Interviewer: How does a small protein grip a sheet of strands where greasy side chains lie among charged and polar ones? That is the problem at this site on bacterial holo-[acyl-carrier-protein] synthase, and the candidate is a 76-residue minibinder.

Target: MIGIGVDIIRISRFKSLSEKVLERIFTAEERGIFMQKRIESLAANFAAKEALIKAMGKLFSWKEIEVLRDREGKPYLRLSGKTLKFIKDKGIGNIHLSLSHEGEYAIAFLILEGGL

Starting binder: NSLRVYIILKFPSPDEEDMRQVARGILRILNEMDKSGLDELVRYVNIGGRLVRIRIERDPSGDPDRLFIEIVPVDQ

In silico complex, binder last:
Amino acid sequence: MIGIGVDIIRISRFKSLSEKVLERIFTAEERGIFMQKRIESLAANFAAKEALIKAMGKLFSWKEIEVLRDREGKPYLRLSGKTLKFIKDKGIGNIHLSLSHEGEYAIAFLILEGGL
Amino acid sequence: NSLRVYIILKFPSPDEEDMRQVARGILRILNEMDKSGLDELVRYVNIGGRLVRIRIERDPSGDPDRLFIEIVPVDQ
């Protein structure tokens, strides 16, 4: 384990976000998830981006950090651009992600692990 | 937009299910603290076959959105 990242966010803050804000932060593929799922998923996706940014100590681009769901609905990260390069340069080979929501909050919890 | 979270995780090599259970435990405690008005709460949960203590503390003298979270396996 090289590091951890945690972000907790109030779900209600996402009830009135404008489309312009959503388009700045989320890719089209991510926004497709929100059309089929509840506001909790949008809050959880944002929390996951924030958790990684806190663990890295910097932000290159929001859209370089995609938070997606596999066929079983399990969340995973897809990194690109300068963010991916930064992660590889740090010797991080895997990022384990857990998302949850309950009541007023969503949480993202990630663990950064080294490569081979 | 996000709470300021400072976390100490003393749980060695958690798998994805362990991480999920920790995350759920944190949210349950936080919601309970909101309902009760408490600035600190400790709960014990079974995670990965271990009894784990989760402690959450708000900063009562500073930023109300600042949290300290400690996750420690309890040795018996």

Designer: It has to cover the greasy patches while leaving polar groups a partner or access to water. All the structures and binding outcomes here are computed, not measured. Each design mutates the binder's best version so far, the template, and is compared with it.

Interviewer: Take N to E at position 1 and R to V at position 58. Binder N1 hydrogen-bonds to target R13, and binder R58 sits near the like-charged target R10. Is affinity left intact?

Designer: No, predicted affinity drops, so the template stays. E1 reaches target R13 through a backbone hydrogen bond, and V58 has no steady contact. Removing a likely repulsion ought to help, so the contacts leave this unexplained.

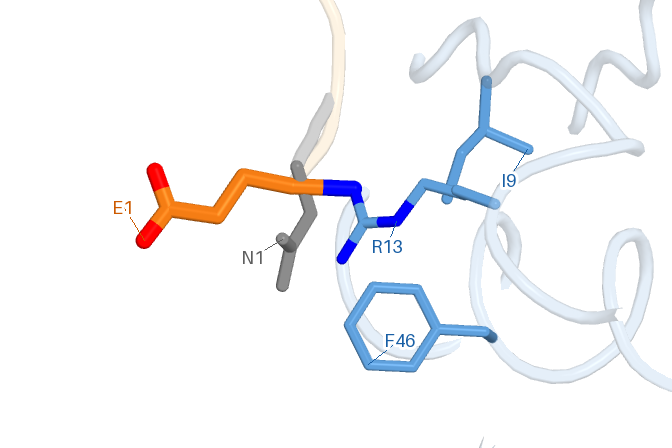
N to E at position 1 near target I9, R13 and F46, with the old side chain gray, the new one orange and target residues blue. These views use one predicted model apiece and draw its polar contacts as dashes; the description keeps to bonds found in a majority of the models.

Interviewer: Consider M to S at position 19, L to I at position 67 and I to A at position 69. Helical M19 lies across target H96, L97, S98 and F109 through I111; the other two graze target I8. What happens to binding?

Designer: It is predicted to decrease. S19 only brushes the target, I67 still grazes it, and A69 loses touch. Serine is probably too small and polar to cover that patch, though the other mutations may contribute.

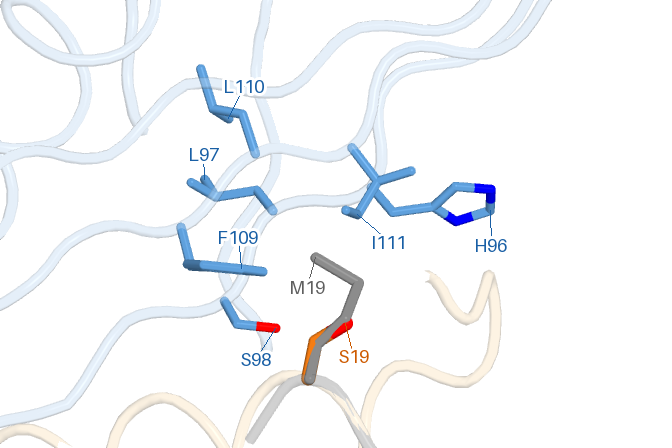
M to S at position 19, with target H96, S98, F109 and I111.

Interviewer: Next come M to V at position 19, L to H at position 27 and D to L at position 65. Helical L27 rests against target S100, H101, E102, Y105 and I107, while D65 skims target R10. True or false: these favor binding.

Designer: False; predicted binding falls sharply, and no reliable bound arrangement emerges. Altering two broadly packed helix residues together may be too much.

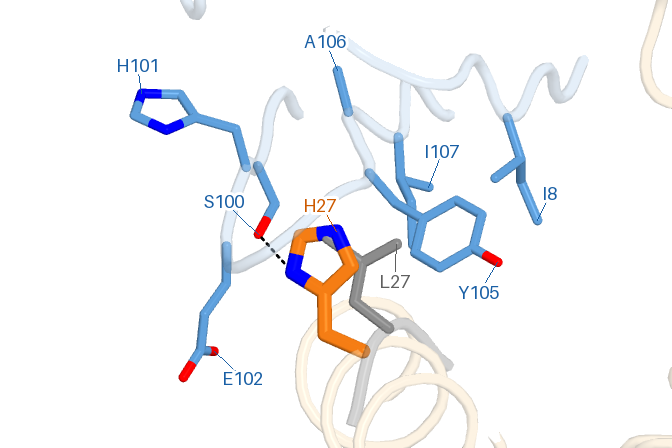
L to H at position 27, with target S100, H101, E102, Y105 and I107.

Interviewer: Imagine L to I at position 3, R to H at position 20 and P to V at position 60. L3, on the first strand, contacts target I8 and Y105, with backbone hydrogen bonds to I8 and K54. R20 brushes target S98 and S100; P60 has no steady contact. Which way does binding move?

Designer: Upward in the predictions, making this the template. I3 keeps the packing without those backbone bonds, V60 stays clear, and H20 hydrogen-bonds to both target serines. A compact ring plausibly suits those hydroxyls, but no mutation is isolated.

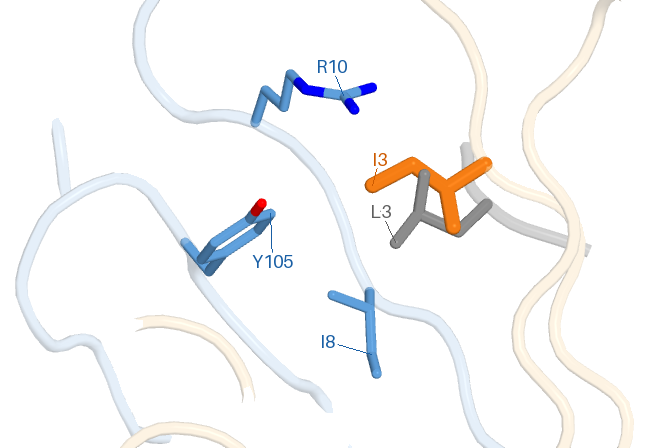
L to I at position 3, with target I8, R10 and Y105.

Interviewer: Now L to W at position 30, D to M at position 65 and I to F at position 69. L30 leans on target I8 and Y105, D65 now forms a salt bridge with target R10, and I69 grazes target I8. Does affinity hold?

Designer: No, computed affinity drops steeply. W30 keeps its partners and F69 reaches target V6 and I8, but the salt bridge goes, as does some packing by binder I3, V5 and L9. The rings may crowd that strand away.

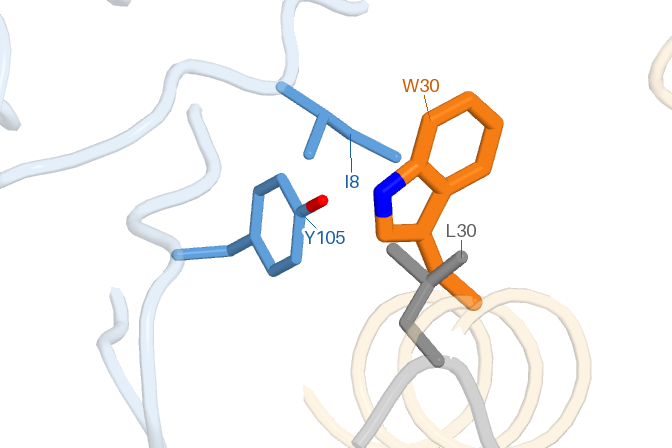
L to W at position 30, with target I8 and Y105.

Interviewer: Suppose we introduce P to I at position 14, a loop residue touching target I111, and D to E at position 65, the partner of target R10. What follows?

Designer: Predicted binding increases, and both enter the template. I14 settles on target F109, E65 keeps the salt bridge, and binder N31 gains packing on target Y105. Isoleucine's greasy surface or glutamate's longer reach could be responsible.

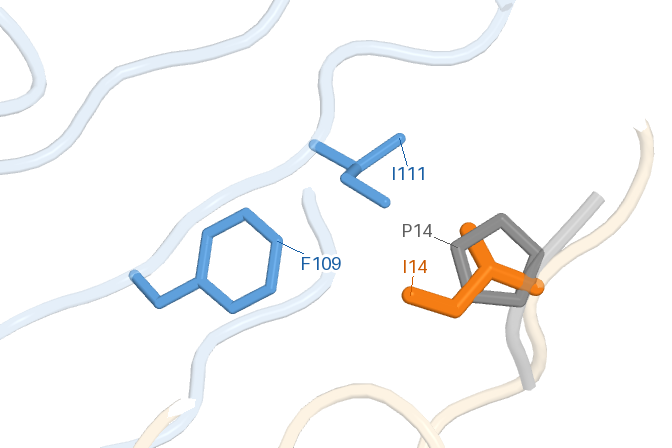
P to I at position 14, with target F109 and I111.

Interviewer: Take E to D at position 17, V to T at position 42 and P to R at position 64, none steadily touching the target. True or false: binding benefits.

Designer: False; predicted binding is about the same, and the template stands. The replacements stay off the interface too, which probably explains it.

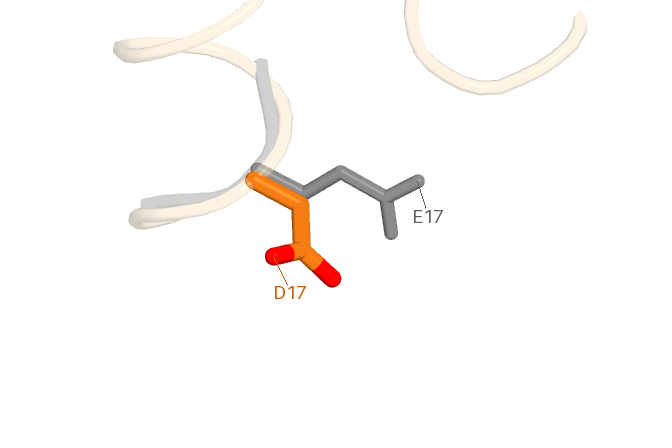
E to D at position 17, with no target residue close enough to draw.

Interviewer: What if the template acquires I to R at position 8, S to G at position 13 and S to T at position 61? These also lack steady target contacts.

Designer: Binding most likely moves upward, by the predictions, so all three carry forward. None gains a contact, and binder M19 loses its packing on target L97. The contacts don't explain the improvement.

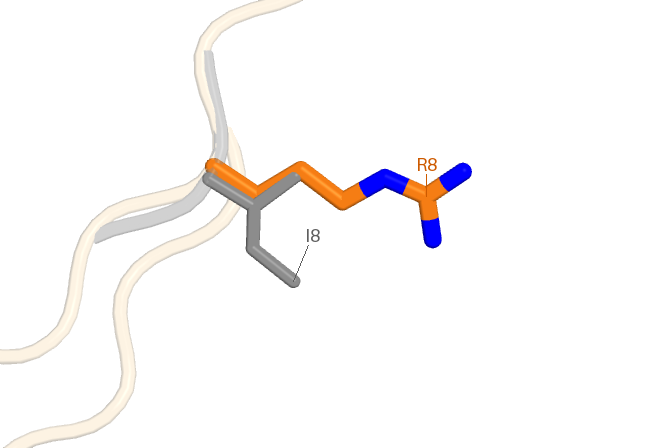
I to R at binder position 8, with no target residue close enough to draw.

Interviewer: Consider I to N at position 7, V to M at position 22 and R to S at position 58. Strand residue I7 covers target I4 and V6, V22 meets target F109, and R58 is near target R10. Is affinity preserved?

Designer: No, modelled affinity falls a long way. M22 keeps its partner and S58 touches nothing steadily. N7 retains only target I4, and binder V5 comes off target I8. A polar amide probably suits this greasy stretch poorly, though it isn't changed alone.

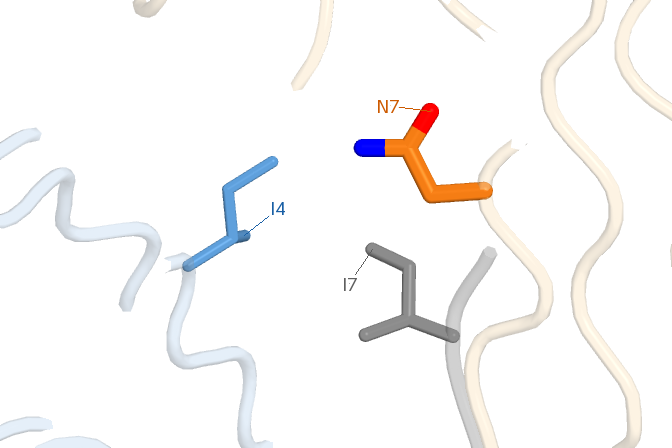
I to N at position 7 beside target I4, with the old binder laid onto the new pose.

Interviewer: Then I to W at position 3 and L to R at position 27. I3 lies against target I8, R10 and Y105, and L27 against the stretch around target H101. What happens?

Designer: Predicted binding decreases greatly, with no dependable placement of the binder. Arginine might seem a match for target E102, but it may bury a charge where leucine fits snugly. Tryptophan's bulk could also matter.

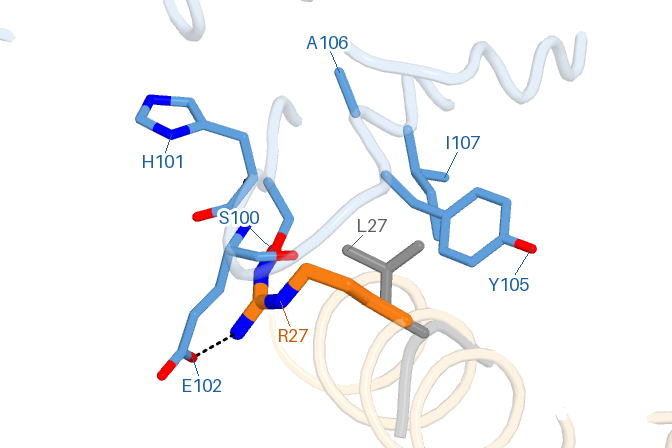
L to R at position 27, with target S100, H101, E102, Y105 and I107.

Interviewer: Try I to V at position 26, L to Y at position 27 and D to V at position 34. I26 shares target I107 with L27. D34 hydrogen-bonds to target Y105, near the like-charged E104. True or false: these favor binding.

Designer: False; they are predicted to disfavor it strongly, and the pose is too uncertain to read. Tyrosine may be oversized, while the valines would give up some packing and a hydrogen-bonding group.

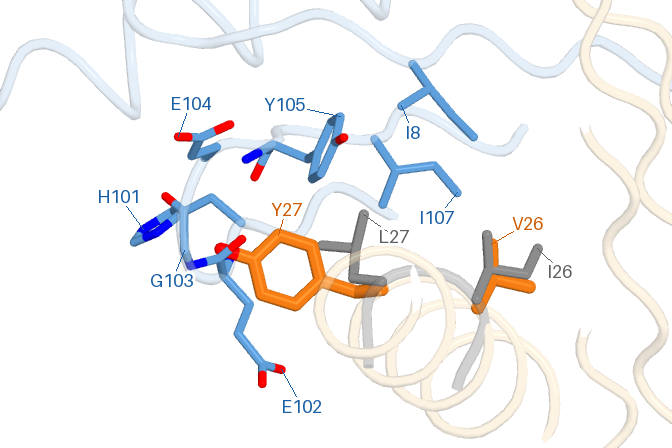
L to Y at position 27 and I to V at position 26, laid onto the earlier design's pose near target H101, E102, Y105 and I107.

Interviewer: Imagine A to L at position 23, which faces target I107, and E to V at position 65, which pairs with target R10. Where does binding go?

Designer: Downward, the predictions say. L23 reaches target S98, L99, I107 and F109, but binder I14 and V22 lose F109, and the salt bridge disappears. Leucine may prop the helix away, so extra contacts needn't mean a better fit.

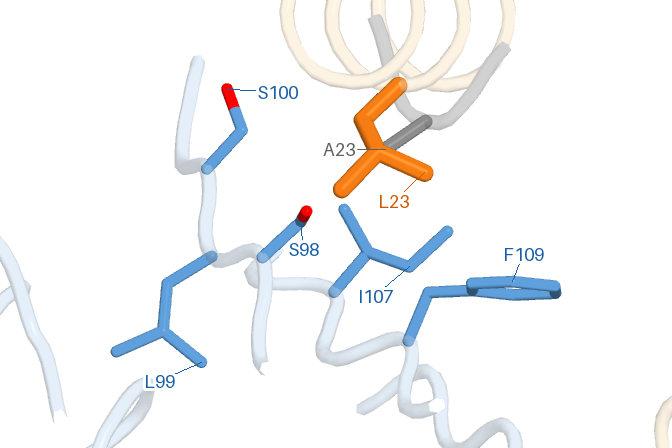
A to L at position 23, with target S98, L99, I107 and F109.

Interviewer: Take I to W at position 3, L to M at position 9 and R to I at position 58. L9 touches target I4 and F109, while I3 and R58 both neighbor target R10. Does affinity survive intact?

Designer: No, predicted affinity drops. M9 keeps its partners, W3 retains target I8 and Y105, and I58 makes no steady contact. Binder E65 loses its salt bridge and H20 its bond to target S98, perhaps through a shift in seating. Since a pose survives with W3, R27 looks the likelier cause of the earlier lost pose.

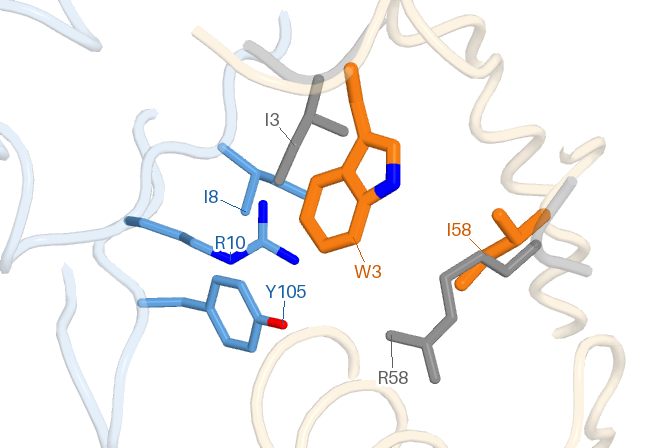
I to W at position 3 and R to I at position 58, with target I8, R10 and Y105.

Interviewer: Suppose we make N to W at position 1, L to Y at position 27 and N to H at position 31. N1 skims target R10. Like L27, N31 touches target Y105, and it hydrogen-bonds to the backbone of target E102. What happens?

Designer: Computed binding plunges, and no trustworthy pose appears. That accompanies every replacement of L27 so far, suggesting a tight fit for leucine, although other mutations always come along.

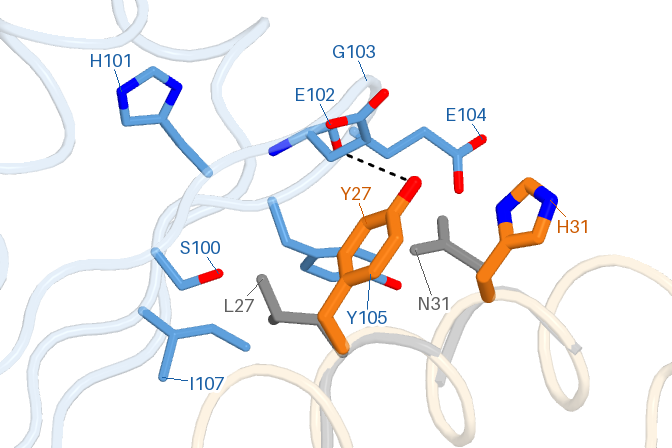
L to Y at position 27 and N to H at position 31, with target H101, E102, E104 and Y105.

Interviewer: Consider E to D at position 17 and K to E at position 35, helix residues without steady target contacts. True or false: they help binding.

Designer: False; predicted binding is essentially unchanged, so neither is kept. Both stay clear of the target, which is presumably why even a charge reversal is tolerated.

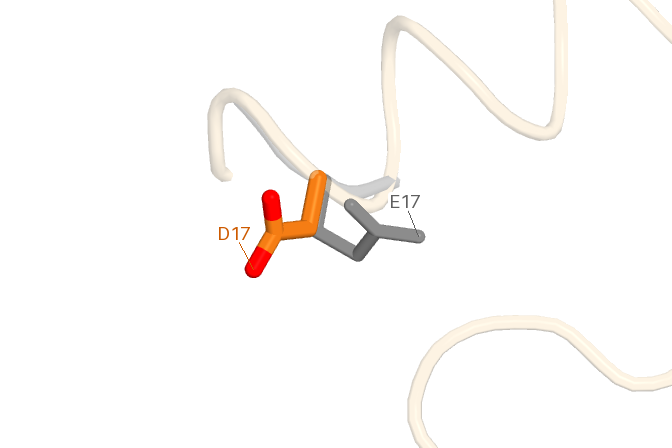
E to D at position 17, with no target residue near enough to show.

Interviewer: Picture I to Y at position 3, L to Y at position 30 and D to I at position 34. All three old residues press on target Y105, and I3 and L30 also on target I8. Which direction?

Designer: Far downward in the predictions. Y30 keeps its partners, but Y3 trades its packing for a backbone hydrogen bond to target K54, and I34 loses the hydrogen bond to target Y105. This corner seems to prefer aliphatic side chains to rings at positions 3 and 30.

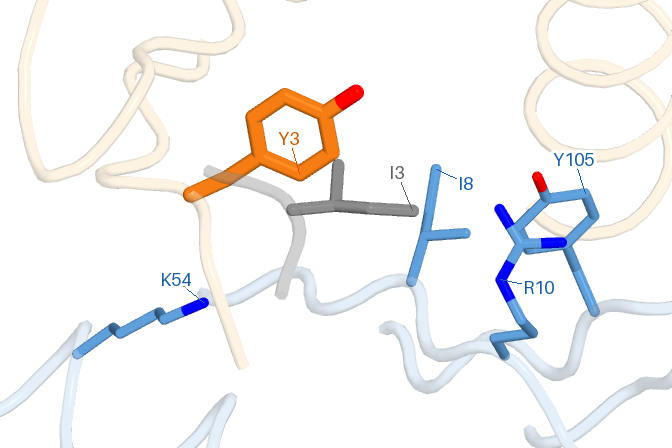
I to Y at position 3, with target I8, R10, K54 and Y105.

Interviewer: Now S to W at position 2, E to Q at position 16 and M to I at position 19. S2 brushes target R13. E16 forms a salt bridge with target K74 and hydrogen-bonds to H96; M19 covers target H96 and F109 through I111. Is affinity intact?

Designer: Yes, predicted affinity is about level, and the template stays. W2 lies against target I9, R13 and F46. Q16 loses the salt bridge but adds a hydrogen bond to target L97's backbone, and I19 keeps most of methionine's packing. Gains and losses may cancel.

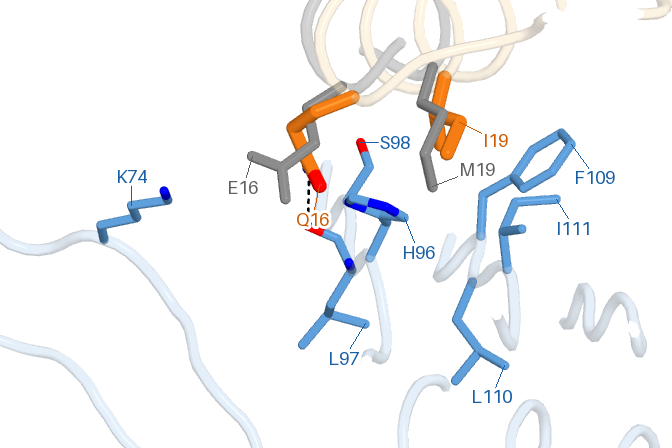
M to I at position 19 and E to Q at position 16, with target K74, H96, L97, F109 and I111.

Interviewer: Suppose we introduce R to K at position 24, which grazes target S100 and E102, and V to L at position 74, which has no steady contact. What happens to binding?

Designer: It is predicted to stay put, so neither is kept. K24 grazes the same residues and L74 stays clear, as one might expect of conservative, peripheral swaps.

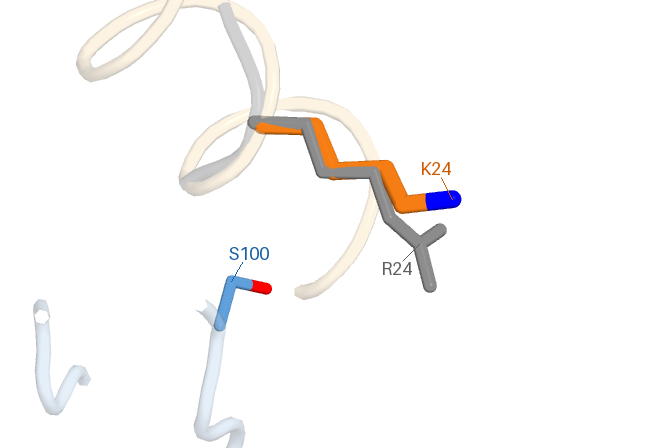
R to K at position 24, with target S100.

Interviewer: Which design comes out best overall?

Designer: The template carrying I3, R8, G13, I14, H20, V60, T61 and E65. Its modelled interface is confident, and its predicted binding is far better than the start's.

Final binder: NSIRVYIRLKFPGIDEEDMHQVARGILRILNEMDKSGLDELVRYVNIGGRLVRIRIERDVTGDPERLFIEIVPVDQ

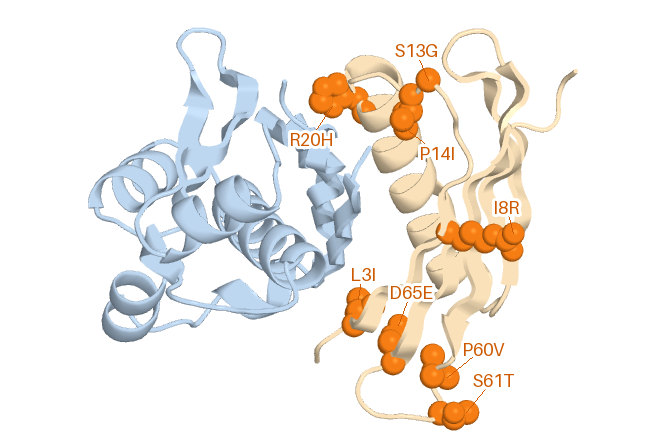
The whole final complex, with the target pale blue, the binder pale orange and side chains that differ from the start as orange spheres.

Interviewer: So what does this target want from a binder?

Designer: The predictions favor a greasy strand and helix with polar partners around them, though mutations come in groups, so each preference is an inference. On the strand, aliphatic residues at binder positions 3, 5, 7 and 9 cover target I4, V6, I8, Y105 and F109. Loop residue I14 adds packing on target F109 and I111.

On the helix, they favor methionine or isoleucine at 19, a small residue at 23, and leucine at 27 and 30, with V22 and I26 filling in. The polar partners are binder H20 for target S98, N31 for the target E102 backbone, D34 for target Y105, glutamate or glutamine at 16 for target H96, and an acid at 65 for target R10.

They argue against rings at 3 and 30, small polar residues at 7 and 19, a greasy residue at 65 and, most consistently, replacing L27 with anything aromatic or charged.